Client: The target is the epsilon chain of ATP synthase from Fusobacteriota, possibly just one domain of it. Its sequence is: MTNFNLEIVTPQKVILKEEATMVIARTIVGDIGILANHAPLVTELALGEMKIKHGDKEKDFFISGGFLEISKDKVLILADKAINAKDIDIEKEKEEKELYEAKLKKLSEDREIATTQQALKESLKKIELGSRRY

The starting design is a 70-residue minibinder: EEVELRFENGGSLPETEEEAKRQLERFEKTYEKYKRKFEEEEDEERKEVWEQLERMRSTLREALEEAESQ

Computed backbone of the complex, before any changes:
Amino acid sequence: MTNFNLEIVTPQKVILKEEATMVIARTIVGDIGILANHAPLVTELALGEMKIKHGDKEKDFFISGGFLEISKDKVLILADKAINAKDIDIEKEKEEKELYEAKLKKLSEDREIATTQQALKESLKKIELGSRRY
Amino acid sequence: EEVELRFENGGSLPETEEEAKRQLERFEKTYEKYKRKFEEEEDEERKEVWEQLERMRSTLREALEEAESQ
């Protein structure tokens, strides 16, 4: 079984640094599956789930924003936000969803609306991912 | 196999010069977020991430150059 090094970072900290056998990621042009000895690649990530496999073990992450780089022996995920699905606080995300929905009703500026819509999308996705049983 | 998809796209290799420029612009915004945070903390462990950010920027610039030449 061939492994590669995986690192997930955000501007705040290193989220994960371990070996993996496969990563399934959502990009802006579709989902990709990454195995060892993958050709070099840089691509932009879409909001969504990232699955990380190491043998029989699987981890699921919420990823929002960022880029993915594949080099010969390393995959780097450069994310604006990254959270292990098991660590999502579903009740907090439901509260934030309600706050963003209320905020959208009061906003009139296009930039603030777009920012709040993105935050709402993130909360909705976190609720979805955190609610799955793994 | 889903591996074929990544080869066809070369990642997010844009078909036009304009698309390549916009992708680089989005990366530059992400890069600035990391630059600001990492400059404040001067952490040796983050030096490796810095080197990777610079490599990614170079890769995206090369992709733009390829789009311009096609």
């Amino acid at each position: 079984m061939t492994n590669f090094n995986l690192e997930i970072v955000t501007p705040q900290k290193v989220i994960l640094k371990e070996e993996a056998t496969m990563v399934i990621a959502r990009t802006i042009v579709g989902d990709i599956g990454i195995l060892a000895n993958h050709a070099p690649l840089v691509t932009e990530l879409a909001l969504g789930e990232m699955k990380i496999k190491h043998g029989d073990k699987e981890k699921d992450f919420f990823i929002s924003g960022g880029f993915l780089e594949i080099s010969k022996d390393k995959v780097l995920i450069l994310a604006d936000k990254a959270i292990n699905a098991k660590d999502i606080d579903i009740e907090k995300e439901k509260e934030e969803k309600e706050l963003y929905e209320a905020k959208l009703k009061k906003l009139s500026e296009d930039r603030e609306i777009a920012t709040t819509q993105q935050a709402l999308k993130e909360s909705l996705k976190k609720i979805e991912l955190g609610s799955r049983r793994y | 196999e889903e591996v074929e998809l990544r080869f066809e796209n070369g990642g997010s290799l844009p078909e036009t010069e304009e698309e390549a420029k916009r992708q680089l612009e989005r990366f530059e915004k992400t890069y600035e977020k990391y630059k600001r945070k990492f400059e404040e903390e001067e952490d040796e462990e983050r030096k490796e991430v810095w080197e990777q950010l610079e490599r990614m920027r170079s890769t995206l610039r090369e992709a733009l150059e390829e789009a311009e030449s096609q």

What is the site like?

Consultant: It is mostly beta strands, with the target's hydrophobic V9, V42, F67, L76 and L78 accompanied by acidic E44, E69 and D80. The binder lays two helices across them. None of these binders has been made or assayed, so all structures and outcomes are predictions.

Client: What does G10V+G11A+T59I do to the starting design?

Consultant: Predicted binding is stronger, and this mutant becomes the running best. The pose shifts: in the binder's loop, G10 only grazed target L41, whereas V10 makes a backbone hydrogen bond with target V42. A11 brushes that valine, and I59 in helix 2 rests against it as threonine did. Replacing glycines may steady the loop, but no mutation is isolated.

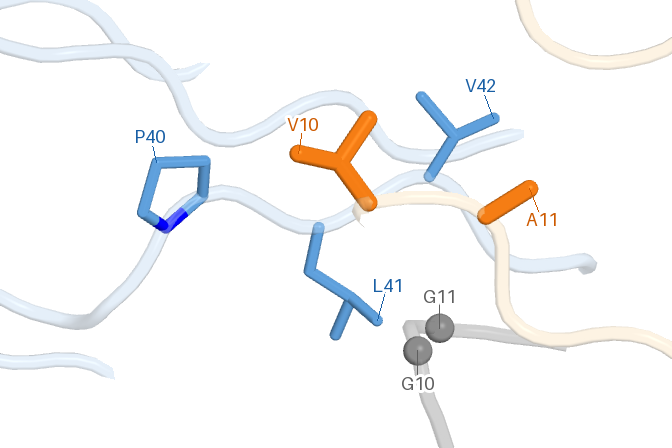
G10V+G11A near target P40, L41 and V42, with the old binder laid onto the new pose; old side chains are gray, new ones orange and target residues blue. These views use one predicted model apiece and draw its polar contacts as dashes; the description keeps to bonds found in a majority of the models.

Client: And T30Y+M56R?

Consultant: It is far less likely to bind, by the model, and its placement is uncertain. T30 in helix 1 touched target L78, while M56 in helix 2 met target F67 and E69. Added bulk or charge may fit poorly over this largely hydrophobic patch.

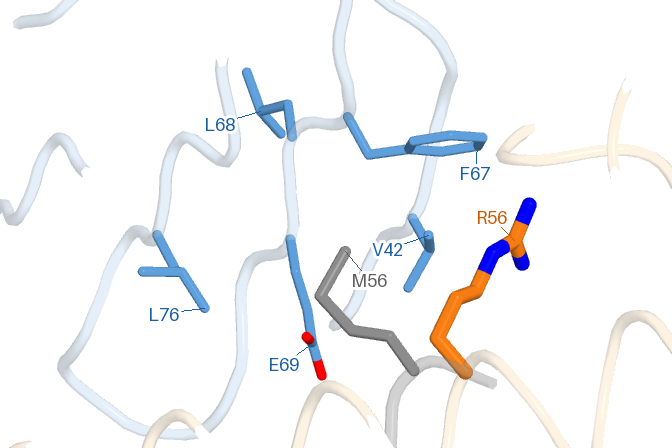
M56R with target V42, F67, E69 and L76.

Client: What about K29A?

Consultant: Predicted affinity hardly moves, so the running best stands. Neither lysine nor alanine at this helix 1 position keeps contact with the target.

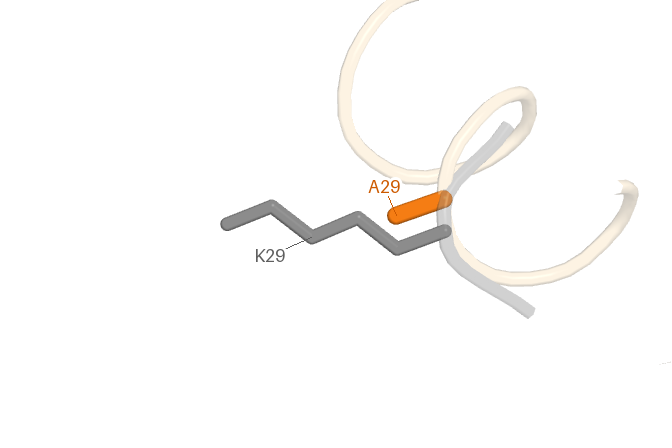
K29A, with no target residue close enough to draw.

Client: How does F27L+Q52E fare?

Consultant: It is inferior by the score, with no reliable pose. F27 in helix 1 lay against target F67; Q52 in helix 2 touched target L76 and hydrogen-bonded to target K74. Losing the ring or adding an acid near the target's glutamates could be responsible.

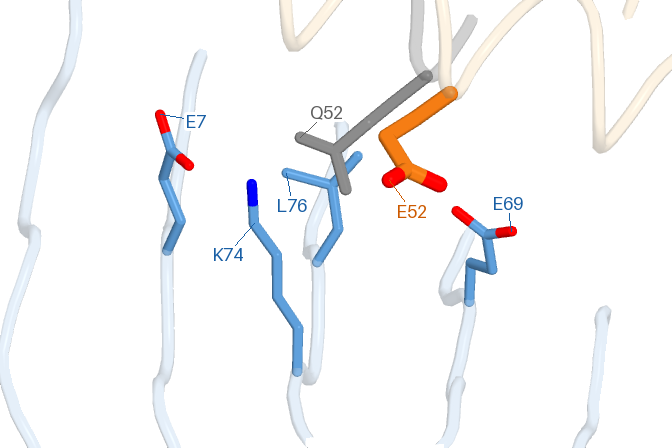
Q52E with target E7, E69, K74 and L76.

Client: And R26Q+L60A?

Consultant: Predicted binding is much weaker, and the model cannot place the binder with confidence. R26 in helix 1 formed a salt bridge with target E44, and L60 in helix 2 covered target V42 and F67. Glutamine lacks the charge and alanine the reach; either loss may matter.

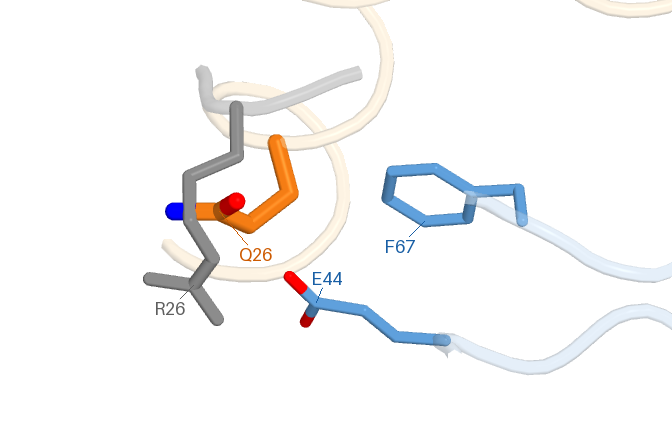
R26Q with target E44 and F67, the mutant laid onto the earlier pose.

Client: What happens with S12V?

Consultant: Predicted affinity is higher, making this the running best. S12 touched target T43 and bonded to target V42 through the backbone, while V12 merely skims V42. Its neighbors take over: A11 gains backbone hydrogen bonds with target P40 and V42, and L13 reaches target V29. Although some helix contacts go, valine favors extended backbones and may help the loop lie along the target's strand.

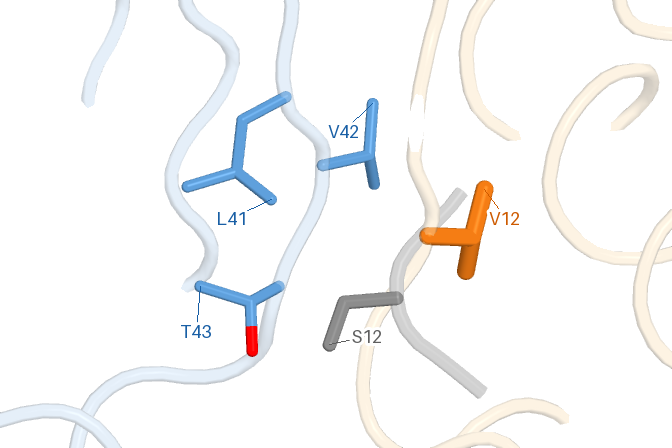
S12V with target L41, V42 and T43.

Client: How about V10N+L13H+P14L?

Consultant: The model finds it less likely to bind. In the loop, N10 keeps target P40 but loses L41. H13 still touches target V29 and L41, without leucine's backbone bonds to target V42 and T43. L14 abandons proline's contact with target I28 and V29. The loop seems less well seated.

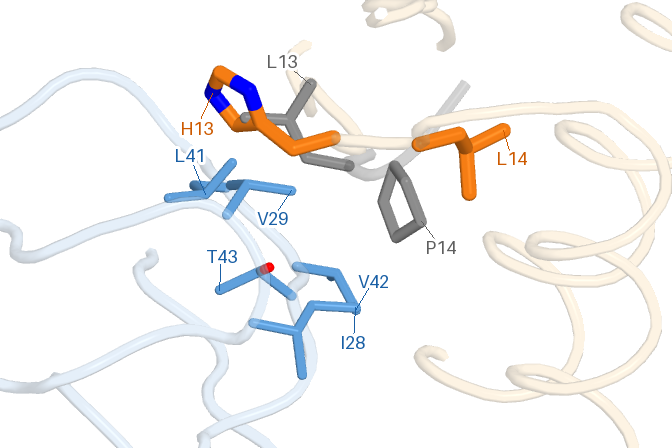
L13H+P14L with target I28, V29, L41, V42 and T43.

Client: And L13A alone?

Consultant: Predicted binding is weaker. A13 keeps none of leucine's contacts, and the loop rearranges: V12 takes over target V29 and L41, V10 bonds to target V42, and A11 loses its bond to target P40. Leucine probably helps hold the loop in register, at least in this design.

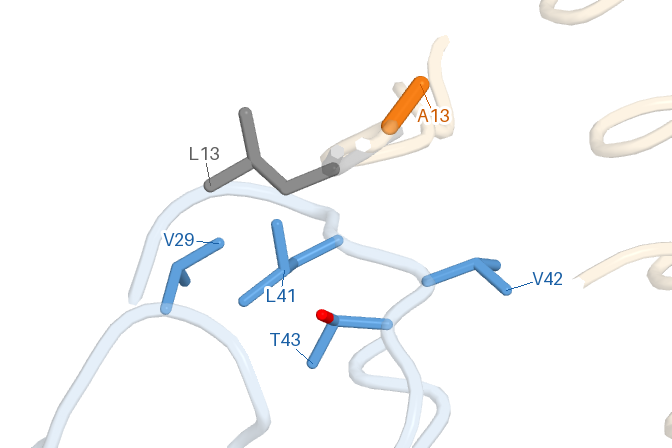
L13A with target V29, L41, V42 and T43.

Client: What does R26H+K37R+I59L give?

Consultant: A lower predicted affinity. H26 replaces the salt bridge to target E44 with a hydrogen bond and also touches target G65 and F67. R37 in helix 1 moves from target P11 to Q12, and L59 nearly loses target V42. The lost charge pair or looser packing could explain it.

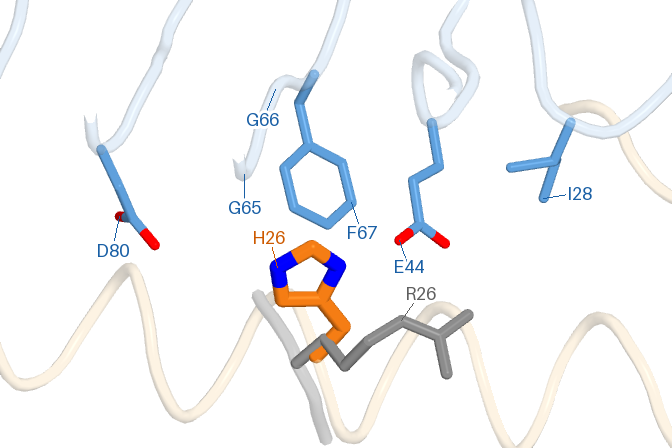
R26H with target E44, G65, F67 and D80.

Client: And R22K+Q23M+W50M?

Consultant: This one is superior by the score and is carried forward. In helix 1, M23 keeps glutamine's contact with target E44 and adds T43, while T30 gains target F67 and Y34 gains target L78. Positions 22 and 50 make no lasting contact before or after. The flexible, nonpolar M23 is a plausible contributor, though never tried alone.

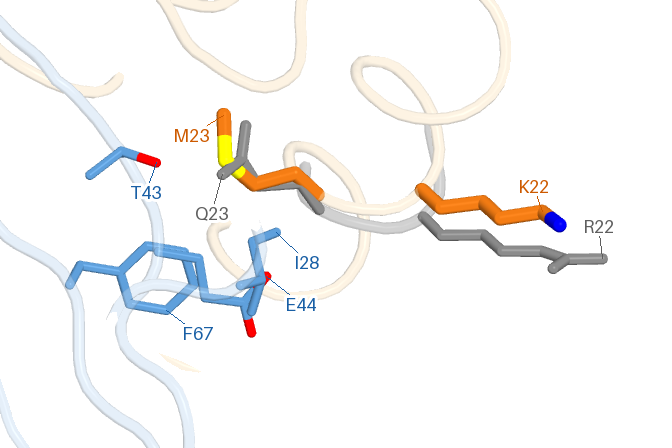
Q23M+R22K with target I28, T43, E44 and F67.

Client: What of A11Q+F27M+K33R?

Consultant: Predicted binding is essentially unchanged, so it is not adopted. Q11 keeps the backbone bonds to target P40 and V42 and adds contact with L41. M27 still meets target F67, and R33 in helix 1 preserves the salt bridge to target D80. Each replacement seems able to do the old job.

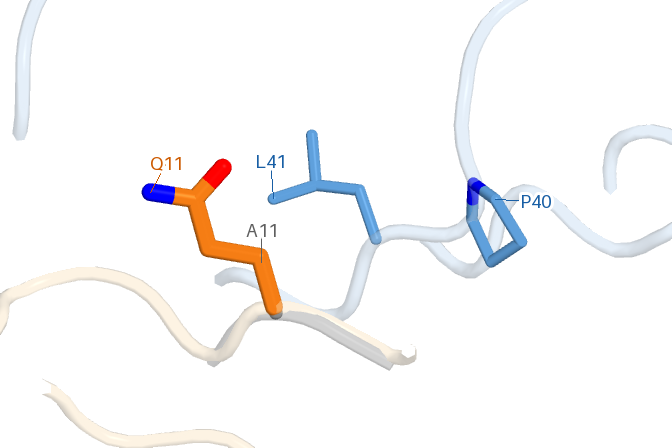
A11Q with target P40 and L41.

Client: And F27W?

Consultant: Predicted affinity is far lower. Tryptophan touches target F67 just as phenylalanine did, and Q52 even gains a hydrogen bond to target E69, so the contacts do not explain the drop. Since methionine appears tolerated here, the larger, rigid ring may fit badly.

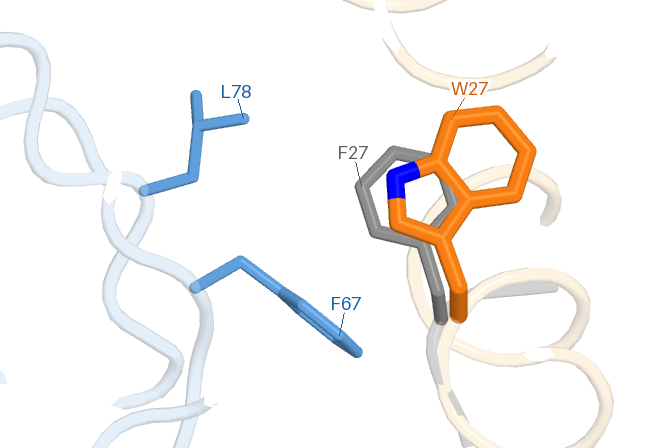
F27W with target F67 and L78.

Client: How does E15D+M56V do?

Consultant: It is more likely to bind, by the model, and becomes the running best. Loop position 15 stays off the target, and V56 meets target E69 and L78 as methionine did. T30 trades target F67 for a hydrogen bond to D80, Q52 bonds to target E7, and K33 regains target P11, though Y34 loses target L78. A compact side chain may let the helices settle differently, but D15 could contribute too.

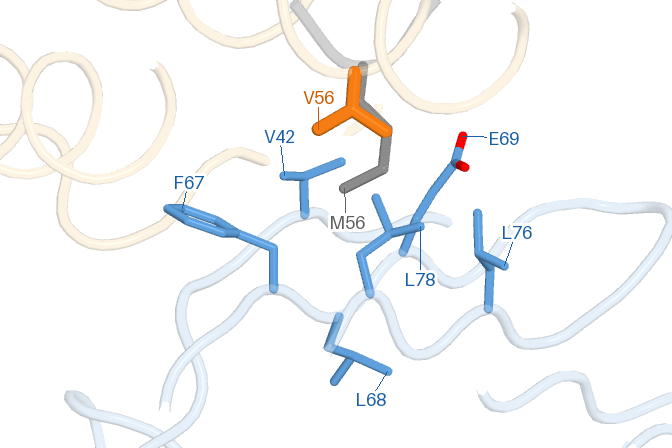
M56V with target V42, F67, E69, L76 and L78.

Client: What about K37V?

Consultant: By the score it is level with the running best, which stays. Valine keeps contact with target P11 and loses Q12, suggesting that lysine's length and charge add little.

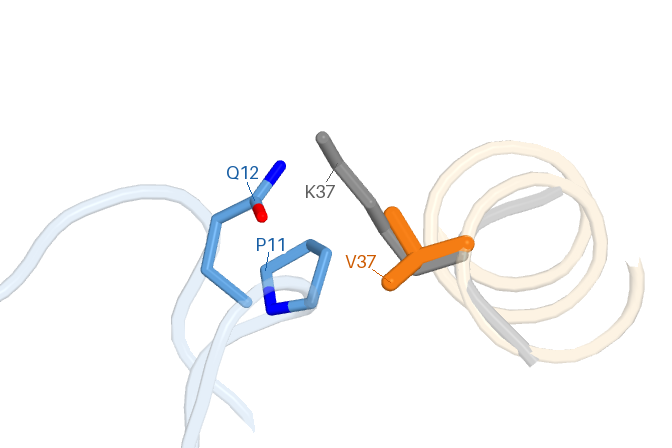
K37V with target P11 and Q12.

Client: And L13A+K37N+R46G?

Consultant: Predicted affinity is about the same, and nothing is adopted. This time A13 keeps target V29 and the backbone bonds to V42 and T43, losing only L41. G46 in helix 2 gives up arginine's hydrogen bonds to the backbone of target P11 and Q12, but N37 now supplies them. That may compensate, and the cost of L13A appears to depend on context.

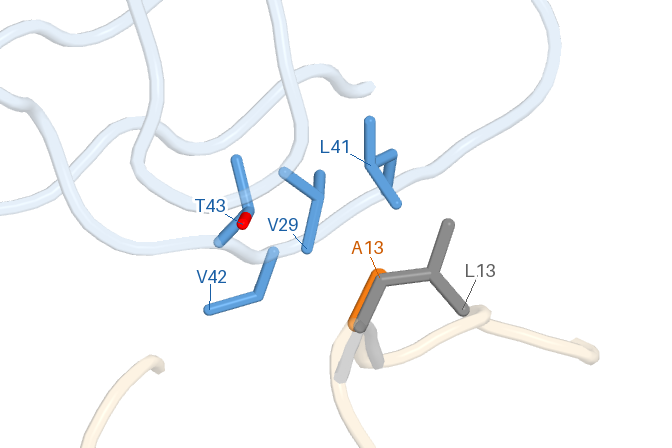
L13A with target V29, L41, V42 and T43.

Client: What does K37V+E41Q do?

Consultant: Predicted binding holds steady, so the running best remains. V37 again keeps only target P11, which K33 now leaves. Loop position 41 has no lasting contact as either acid or amide.

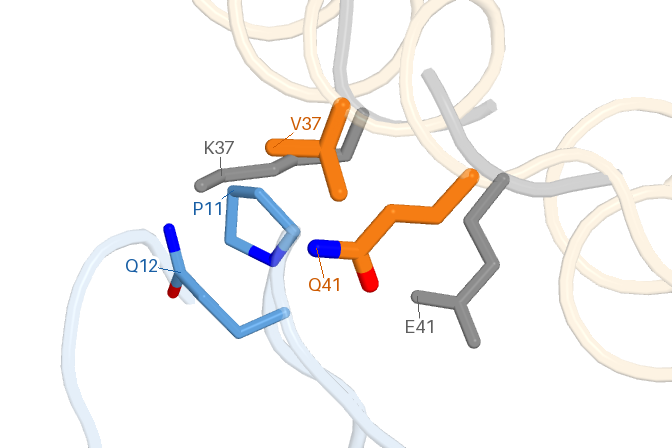
K37V+E41Q with target P11 and Q12.

Client: And R6A+K29A+E51F?

Consultant: The model finds it about as likely to bind, and it is not carried forward. These positions, in the loop, helix 1 and helix 2 respectively, stay off the target before and after.

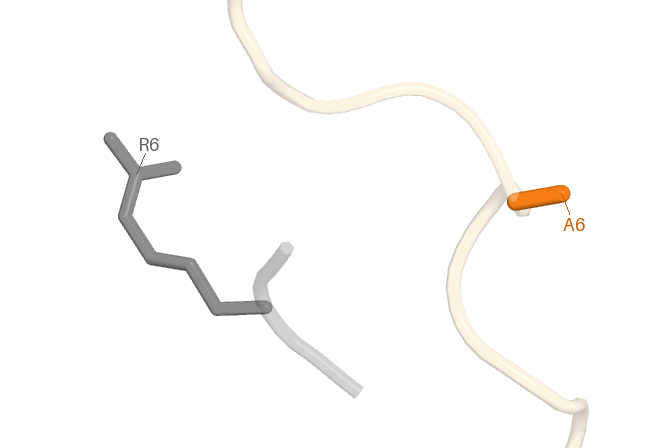
R6A, with the old binder laid onto the new pose and no target residue close enough to draw.

Client: How about Y34Q+Q52G+I59V?

Consultant: It is far inferior by the score. Y34 in helix 1 lay across target V9, T10 and P11 and hydrogen-bonded to the backbone of target V9 and A79; Q34 retains only P11. G52 loses the bond to target E7 and scarcely reaches L76, while V59 still meets target V42. Losing the tyrosine is a likely cause, though glycine may also loosen helix 2.

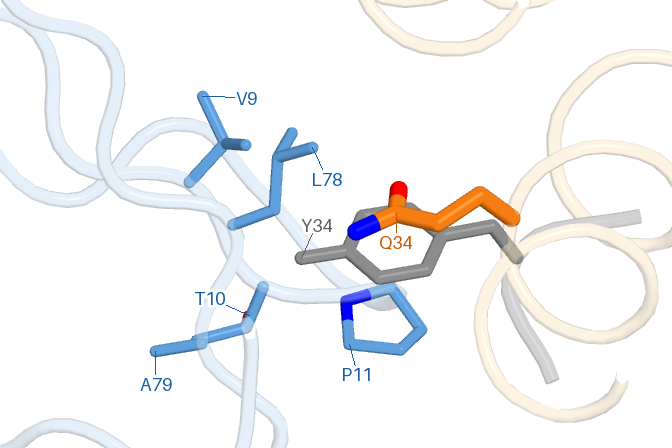
Y34Q with target V9, T10, P11, L78 and A79.

Client: And A11V+Y34W+K37R?

Consultant: Predicted binding is weaker. V11 keeps its backbone bonds and adds target L41, while R37 loses target Q12. W34 covers more surface, including target L78 and A79, but exchanges tyrosine's bonds to the target backbone for one to target D80, which T30 leaves. Extra bulk may not replace a well-placed hydroxyl, though the other mutations cloud that inference.

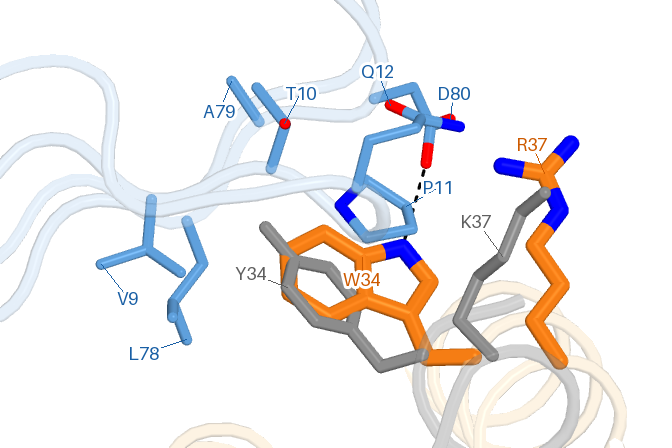
Y34W+K37R with target V9, T10, P11, Q12, A79 and D80.

Client: Which design is best overall?

Consultant: The one carrying G10V+G11A+S12V+E15D+R22K+Q23M+W50M+M56V+T59I. Its predicted binding is far stronger than the starting design's, and the modelled interface is confident. Its sequence is: EEVELRFENVAVLPDTEEEAKKMLERFEKTYEKYKRKFEEEEDEERKEVMEQLERVRSILREALEEAESQ

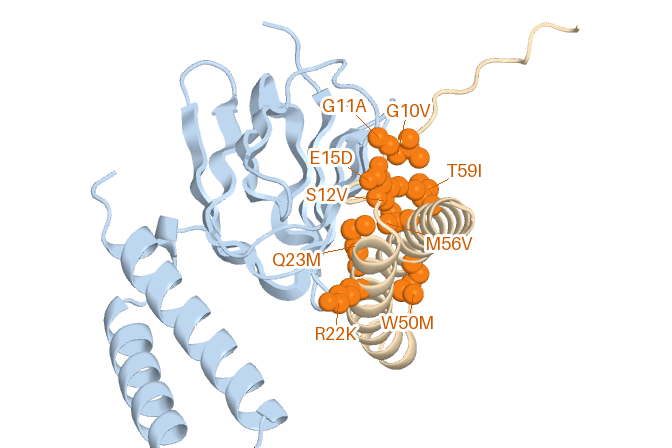
The final complex, with the target pale blue, the binder pale orange and side chains that differ from the start as orange spheres.

Client: So what does this target want from a binder?

Consultant: The predictions favor a loop that pairs its backbone with target P40, V42 and T43, through binder A11 and L13. Valine suits position 12, and nonpolar V10, L13 and P14 cover the neighboring surface.

On the helices, they favor moderately sized hydrophobic side chains: M23 and F27 by target F67, V56 by target L78, and I59 and L60 over target V42. Tyrosine at 34 offers both packing and hydrogen bonds to the target backbone. Positive charges at 26 and 33 complement target E44 and D80, with polar T30 and Q52 adding hydrogen bonds. Many of these preferences rest on combined mutations, whereas single mutants show latitude at 29 and 37.

The predictions argue against tryptophan at 27 and against unseating the loop. More tentatively, they disfavor tyrosine at 30, arginine at 56, alanine at 60, and replacing R26 or Y34.